# Minibinder variants against a DUF4258 domain-containing protein

Target, a DUF4258 domain-containing protein: MTDRRIIFRVHTIQRMFERRISAENVRQVLQSGEMIEDYSDDMPHPGGLILGRRGNRPLHVVMAENTKDDELVVITVYEPDPAQWKSGFRDRKE

Starting minibinder: NNGMTPEERVKFLREFIIEAEADPKFLIQLDAAYAAYKNGEISEDEFVARFNKVFSDLIAWLAQ

In silico complex, binder last:
Amino acid sequence: MTDRRIIFRVHTIQRMFERRISAENVRQVLQSGEMIEDYSDDMPHPGGLILGRRGNRPLHVVMAENTKDDELVVITVYEPDPAQWKSGFRDRKE
Amino acid sequence: NNGMTPEERVKFLREFIIEAEADPKFLIQLDAAYAAYKNGEISEDEFVARFNKVFSDLIAWLAQ
Repeated sequence: MTDRRIIFRVHTIQRMFERRISAENVRQVLQSGEMIEDYSDDMPHPGGLILGRRGNRPLHVVMAENTKDDELVVITVYEPDPAQWKSGFRDRKE
Repeated sequence: NNGMTPEERVKFLREFIIEAEADPKFLIQLDAAYAAYKNGEISEDEFVARFNKVFSDLIAWLAQ
């Protein structure tokens, strides 16, 4: 379980408010979710797309690890669109 | 905006004020607005206006 400090970008906080996604929802996804895409080749730090749930609803969290300061940076958060994602929300539709 | 109750709004913003270690004034202002609402001193609409002011000020503080 991670107790690491979670840093949210300002526009992500605004979107979370609009969509009623709490900081606790995101923390639980980061603690218990599954990394379904790895973006580390595209960033200076390890990171990727994490799949988790808010209750029975899926959440996707894009994050990076700032291992120097022992922090997790939340880049964006959204509920995946079933038009874009296969059932289970792990795999993109073609 | 998104149908949040005053209690839900306070819970949401308090988490970010604490997480950011922001100036204590944001929490004081938020809690004062909520207390005024709970005491019947201001309407829910006036609470939302005060909440929005605190939220906007916090966002500006975070962007520095």

All structures and binding outcomes described here were computed rather than measured.

## N2E

Predicted affinity was compromised by N2E. Neither the starting binder nor this loop mutant could be placed on the target with confidence, so no contacts could explain the difference. The starting design remained the parent sequence.

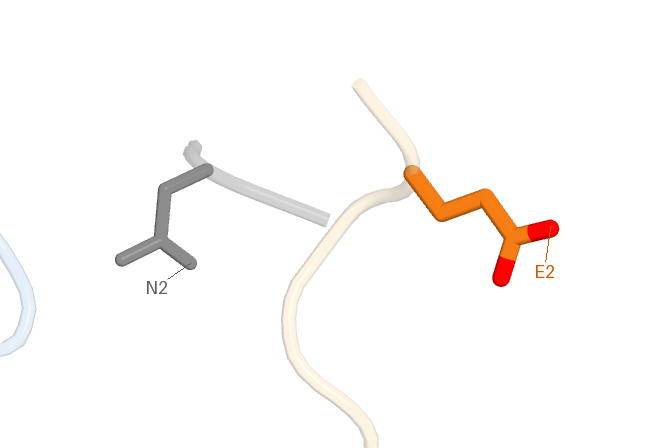
N2E, with the old binder laid onto the new pose, the old side chain in gray and the new in orange; target residues, otherwise blue, are too distant to be drawn. Here and below, any dashes link polar atoms that lie close in one sampled model; the text follows the consensus of the predictions, so the two can differ.

## A20Q

A20Q was highly favorable for predicted binding. The binder now adopted a defined pose, in which Q20, in helix 1, hydrogen-bonded through its backbone to target R5 and also bonded to the backbone of target I6. A glutamine amide can pair with exposed backbone groups on a strand, which alanine's methyl cannot, and this probably helped fix the binder in place. The mutant became the parent sequence.

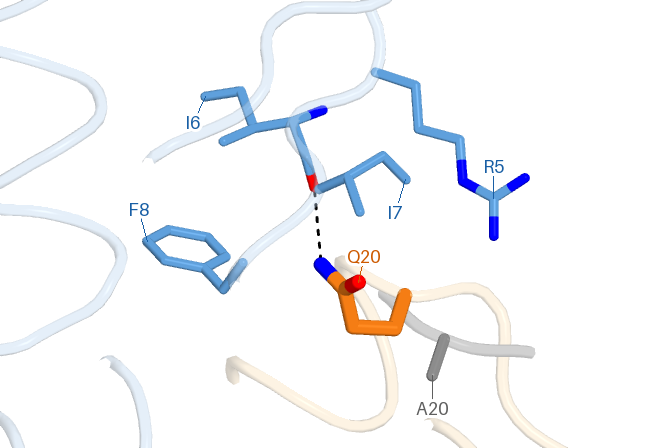
A20Q with target R5, I6, I7 and F8.

## M4Y/E8P/E21M

The M4Y/E8P/E21M mutant was predicted to be a far worse binder than the parent sequence. In the parent, loop residue M4 lay against target F17 and R20, E8 in helix 1 formed a salt bridge with target R20, and loop residue E21 rested on target R5. The mutant had no reliable pose and was dropped. Proline removed a charge and may have distorted the helix, but no single substitution could be blamed.

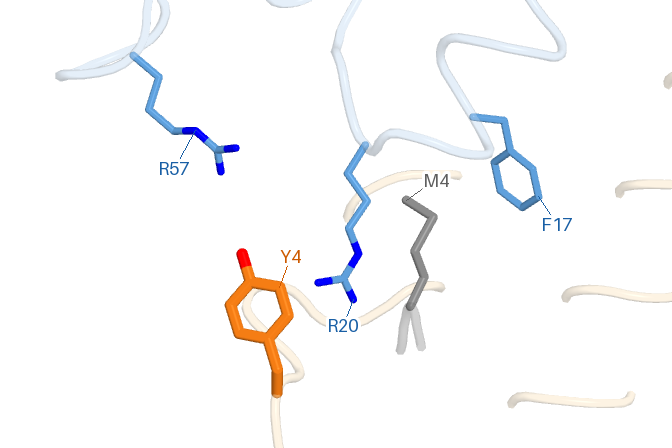
M4Y, with the mutant laid onto the earlier design's pose, beside target F17, R20 and R57.

## F16W

With F16W in place, the binder fell far short of the parent sequence in predicted binding. F16, in helix 1, had nestled among target F8, I13, M16 and A23, whereas the mutant could not be confidently positioned. The larger indole was probably too bulky for that space, and F16 stayed.

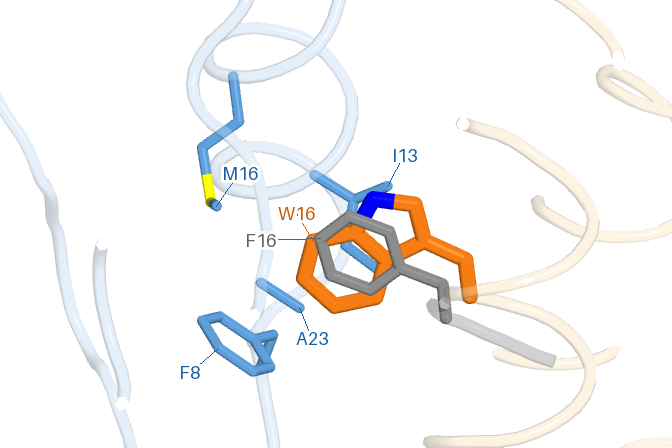
F16W with target F8, I13, M16 and A23.

## E19M

All told, the E19M mutant was predicted to bind more strongly. E19, in helix 1, had touched target I6, hydrogen-bonded to its backbone and formed a salt bridge with target R27. Methionine instead lay against target I6, F8 and A23, while a hydrogen bond from binder Q20 moved from the backbone of target I6 to that of F8. Covering this nonpolar patch apparently outweighed the lost polar interactions. E19M was carried forward.

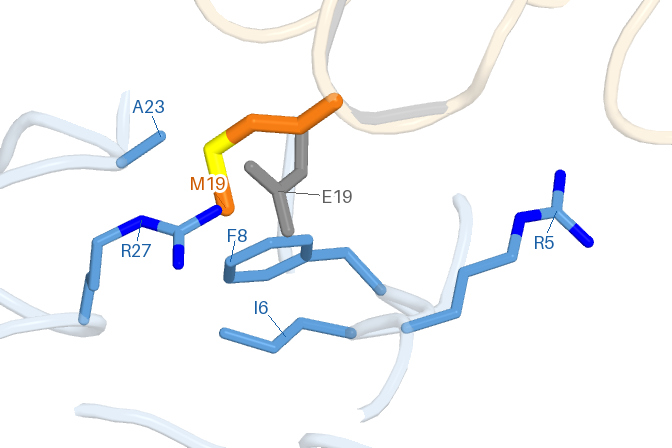
E19M with target R5, I6, F8, A23 and R27.

## I59V

Computed affinity was reduced by I59V. In helix 3, I59 had reached target V10 and I13, but valine, one carbon smaller, reached only V10. The position seemed to need enough length to span both, and the parent sequence was kept.

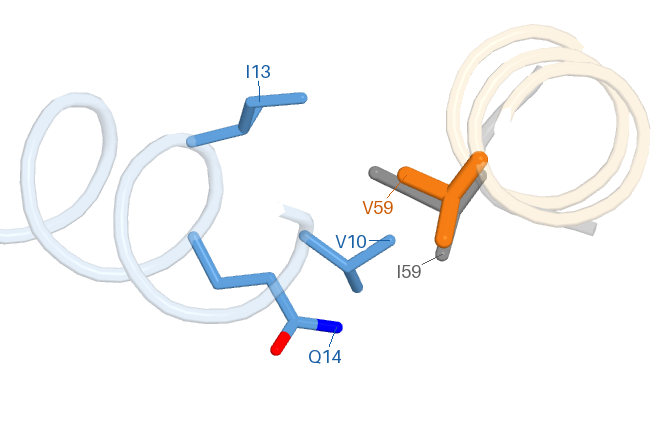
I59V with target V10, I13 and Q14.

## E15R

E15R was unfavorable for modelled binding. E15, in helix 1, had touched target A23 and hydrogen-bonded to its backbone. Arginine stayed against A23 and gained a salt bridge with target E24, but lost the hydrogen bond and brought positive charge close to target R27. Those costs probably exceeded the gain, and E15 was retained.

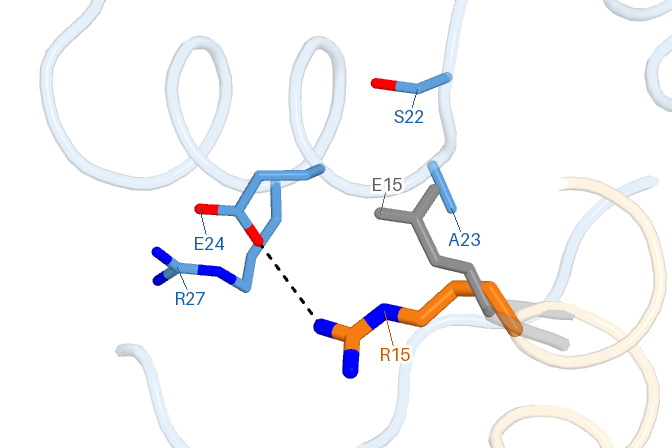
E15R with target S22, A23, E24 and R27.

## M4I

The M4I mutant was a worse predicted binder than the parent sequence. Methionine in this loop had contacted target F17 and R20, while isoleucine kept only F17. Binder R9 gained contact with target F17, but binder Q20 lost its hydrogen bond to the backbone of target F8. The shorter, branched side chain seemed to lack methionine's reach and was not adopted.

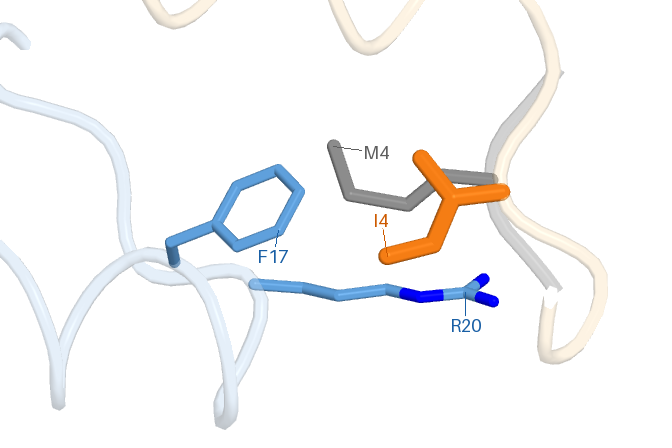
M4I with target F17 and R20.

## F51M

With F51M in place, the binder was predicted to underperform the parent sequence by a wide margin. F51, in helix 3, had rested against target F17, and the methionine mutant had no dependable pose. A flexible chain was probably a poor replacement for a rigid ring that met another aromatic and may also have braced the binder's fold. F51 was kept.

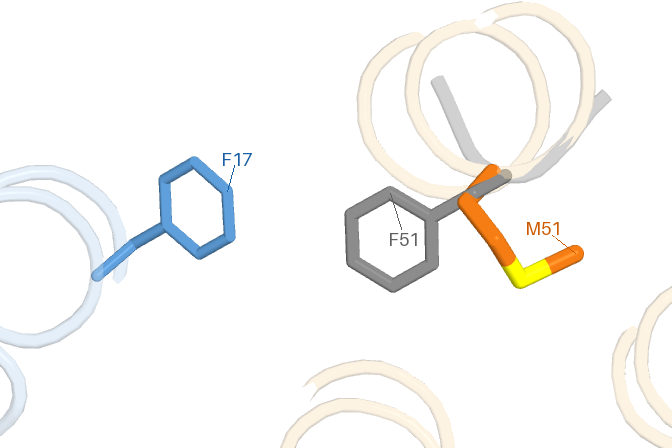
F51M with target F17.

## F55L

Overall, the F55L mutant was expected to bind far more weakly. F55, a turn further along helix 3, had bridged target I13 and F17. With leucine, no trustworthy pose emerged, suggesting that hydrophobicity without the broad face of the ring was insufficient. The substitution was discarded.

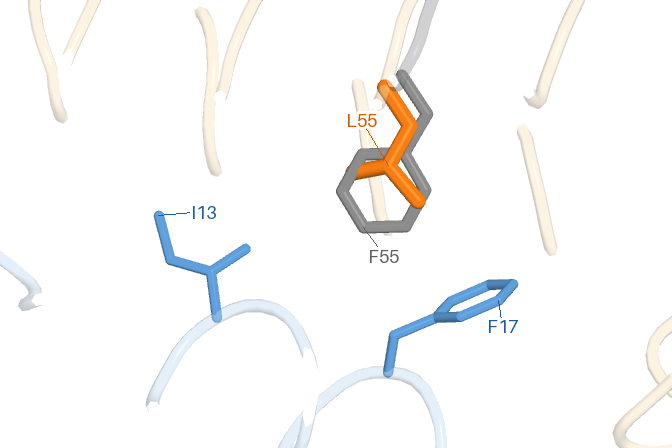
F55L with target I13 and F17.

## F16P

Predicted affinity was severely compromised by F16P. Where phenylalanine had met target F8, I13, M16 and A23, proline made no consistent contact. The surrounding interface also changed: binder I17 met target F8 and A23, and binder I18 met target F8. Meanwhile, binder M19 left target I6 and F8, and binder E15 lost its bond to the backbone of target A23. Proline lacks the backbone NH that a helix needs and probably distorted helix 1. The parent sequence stood.

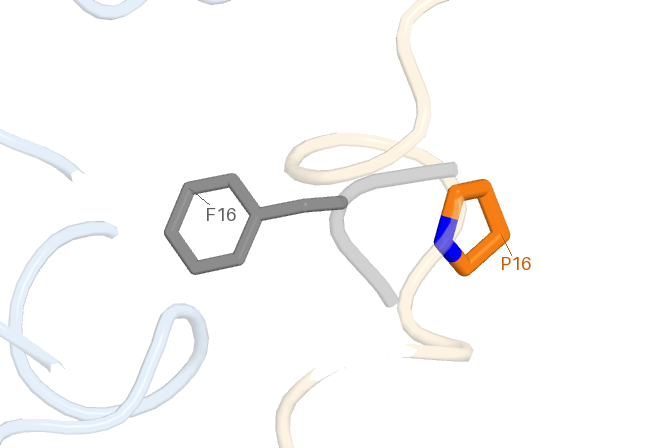
F16P, with the old binder laid onto the new pose and no target residue near enough to be drawn.

## F16Y/Q20R/F55N

F16Y/Q20R/F55N was strongly unfavorable for computed binding. It altered the parent's aromatic contacts from F16 and F55, which converged on target I13, along with the Q20 amide that bonded to the backbone of target F8. The mutant could not be reliably placed and was set aside, with each substitution's share of the loss unresolved.

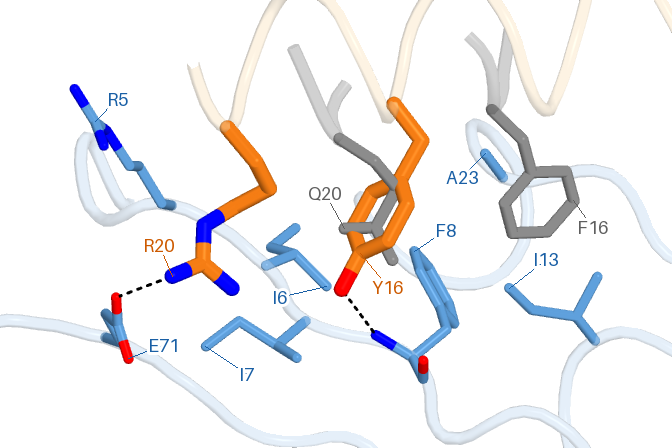
F16Y and Q20R with target R5, I6, I7, F8, I13, A23 and E71.

## F16Y

The single mutant F16Y was modelled as a far worse binder than the parent sequence. Tyrosine still touched target F8 and I13, but no longer M16 or A23. Binder E15 and Q20 lost their bonds to the backbones of target A23 and F8, respectively, and binder F55 parted from target I13. As with tryptophan, there seemed to be no room for a larger side chain, and F16Y was not kept.

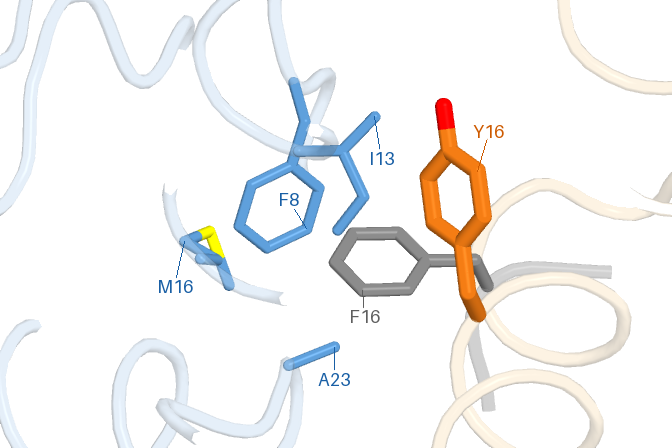
F16Y with target F8, I13, M16 and A23.

## M19A/L58F/A63S

With M19A/L58F/A63S in place, the binder underperformed the parent sequence in the predictions. Alanine gave up M19's contacts with target I6, F8 and A23. In helix 3, position 58 made no persistent contact before or after, and position 63 still only grazed target V10. Binder L62 gained target V10, while binder I59 lost target I13. Removing methionine was the likeliest cause, though it was not tested alone. None of the substitutions was carried forward from this mutant.

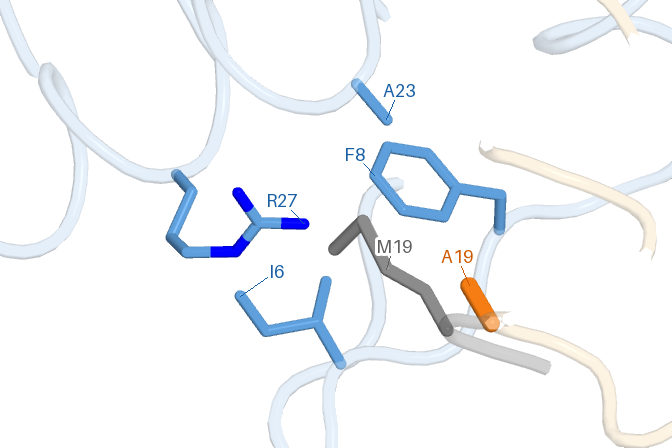
M19A with target I6, F8, A23 and R27.

## E15K

On balance, the E15K mutant was predicted to bind more weakly. Lysine lost glutamate's hydrogen bond to the backbone of target A23 and merely brushed target A23 and E24. New contacts from binder N2 and R9 to target F17 apparently did not compensate. Like arginine, lysine cannot accept a hydrogen bond through its side chain, which may have mattered here. E15 remained.

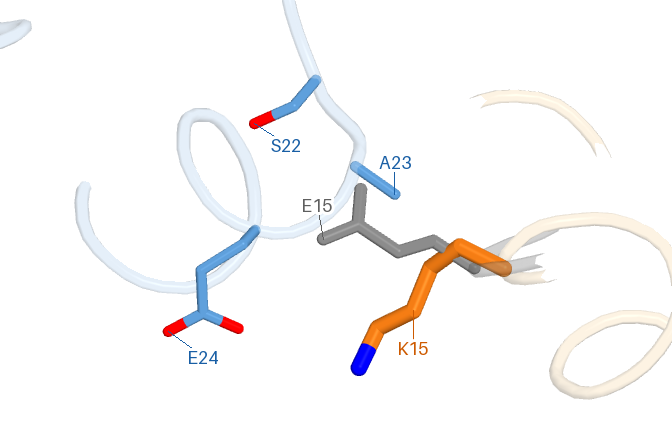
E15K with target S22, A23 and E24.

## F16T

Modelled affinity was improved by F16T. Threonine touched only target I13, giving up F8, M16 and A23, and binder E15 lost its bond to the backbone of target A23. However, binder M19 now reached target R27, while binder Q20 added a hydrogen bond to the backbone of target I6 and settled against target F8. A smaller residue may have let helix 1 sit better, without the crowding of tryptophan and tyrosine or the backbone disruption of proline. This mutant became the parent sequence.

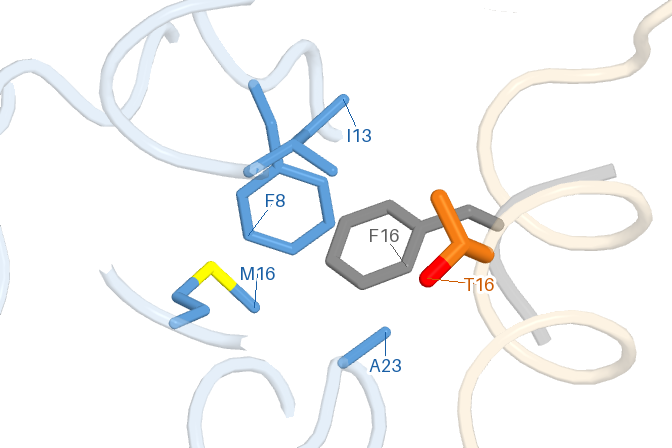
F16T with target F8, I13, M16 and A23.

## N2L/L58F/I59L

N2L/L58F/I59L was favorable for predicted binding. In the loop, L2 kept asparagine's backbone hydrogen bond to target R20 and added contacts with target F17 and E18. In helix 3, F58 reached target I13, where leucine had made no lasting contact, and L59 added target Q14 to V10 and I13. Binder L62 also met target V10, while binder E15 lost a bond to the backbone of target E24.

Broader nonpolar coverage plausibly explained the gain, but no substitution could be credited alone, and L58F had also appeared in a mutant that fared worse. All three entered the parent sequence.

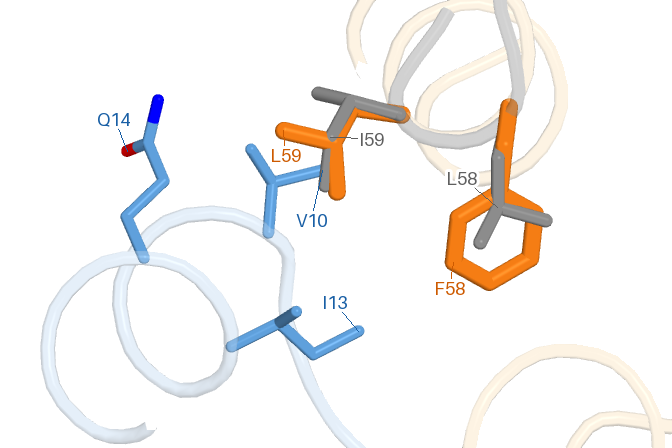
I59L and L58F with target V10, I13 and Q14.

## E15K, repeated

In this background, the E15K mutant was again a worse predicted binder than the parent sequence. E15 now only skimmed target S22, A23 and E24. Lysine lay against target E24 and formed a salt bridge with it, but also approached the positive charge of target R27. As with arginine, repulsion may have outweighed the new pairing. Glutamate was retained.

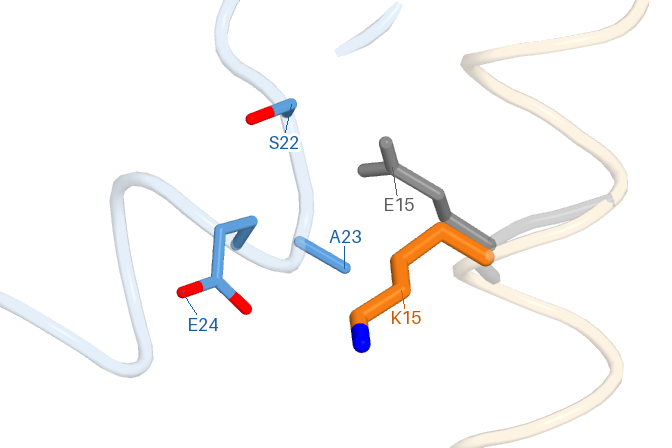
E15K with target S22, A23 and E24.

## F51L

With F51L in place, the binder trailed the parent sequence in computed binding. Leucine lost phenylalanine's contact with target F17 and found no stable replacement. Together with F51M, this suggested that the position favored an aromatic ring. The parent sequence was unchanged.

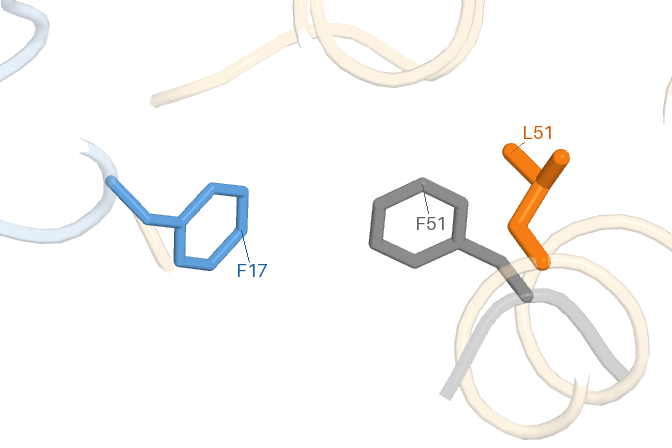
F51L with target F17.

## N2L/F16T/E19M/A20Q/L58F/I59L

The best design in the series carried these six substitutions. It had a confidently modelled interface and was predicted to bind far better than the starting minibinder.

Its sequence: NLGMTPEERVKFLRETIIMQEADPKFLIQLDAAYAAYKNGEISEDEFVARFNKVFSDFLAWLAQ

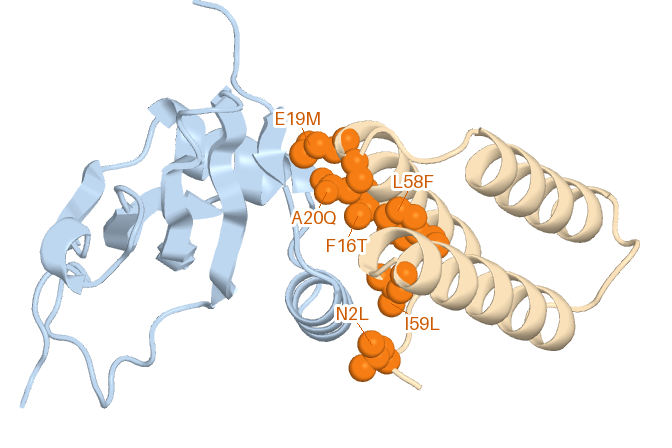
The whole final complex, with the target in pale blue, the binder in pale orange and side chains that differ from the start as orange spheres.

## What the predictions favored

The predictions favored broad hydrophobic coverage of the target helix bearing V10, I13 and F17. Binder F51 and F55 did best as aromatics, and position 59 needed more reach than valine offered. Binder F58 and L62 extended this surface, as did F12, which was never varied and touched target I13, M16, F17 and S22. From the N-terminal loop, binder L2 and M4 engaged target F17 and R20, with methionine preferred over isoleucine at position 4.

Along target R5 to F8, the models favored glutamine at binder position 20 for hydrogen bonds to the target backbone, and a long nonpolar methionine at position 19. Binder E21 added a salt bridge with target R5. At binder position 16, the small threonine did best, even though phenylalanine touched more of the target.

In the binder, the predictions argued against tryptophan, tyrosine or proline at position 16, against replacing the rings at positions 51 and 55 with the nonaromatic residues tried, and against positive charge at position 15, near target R27.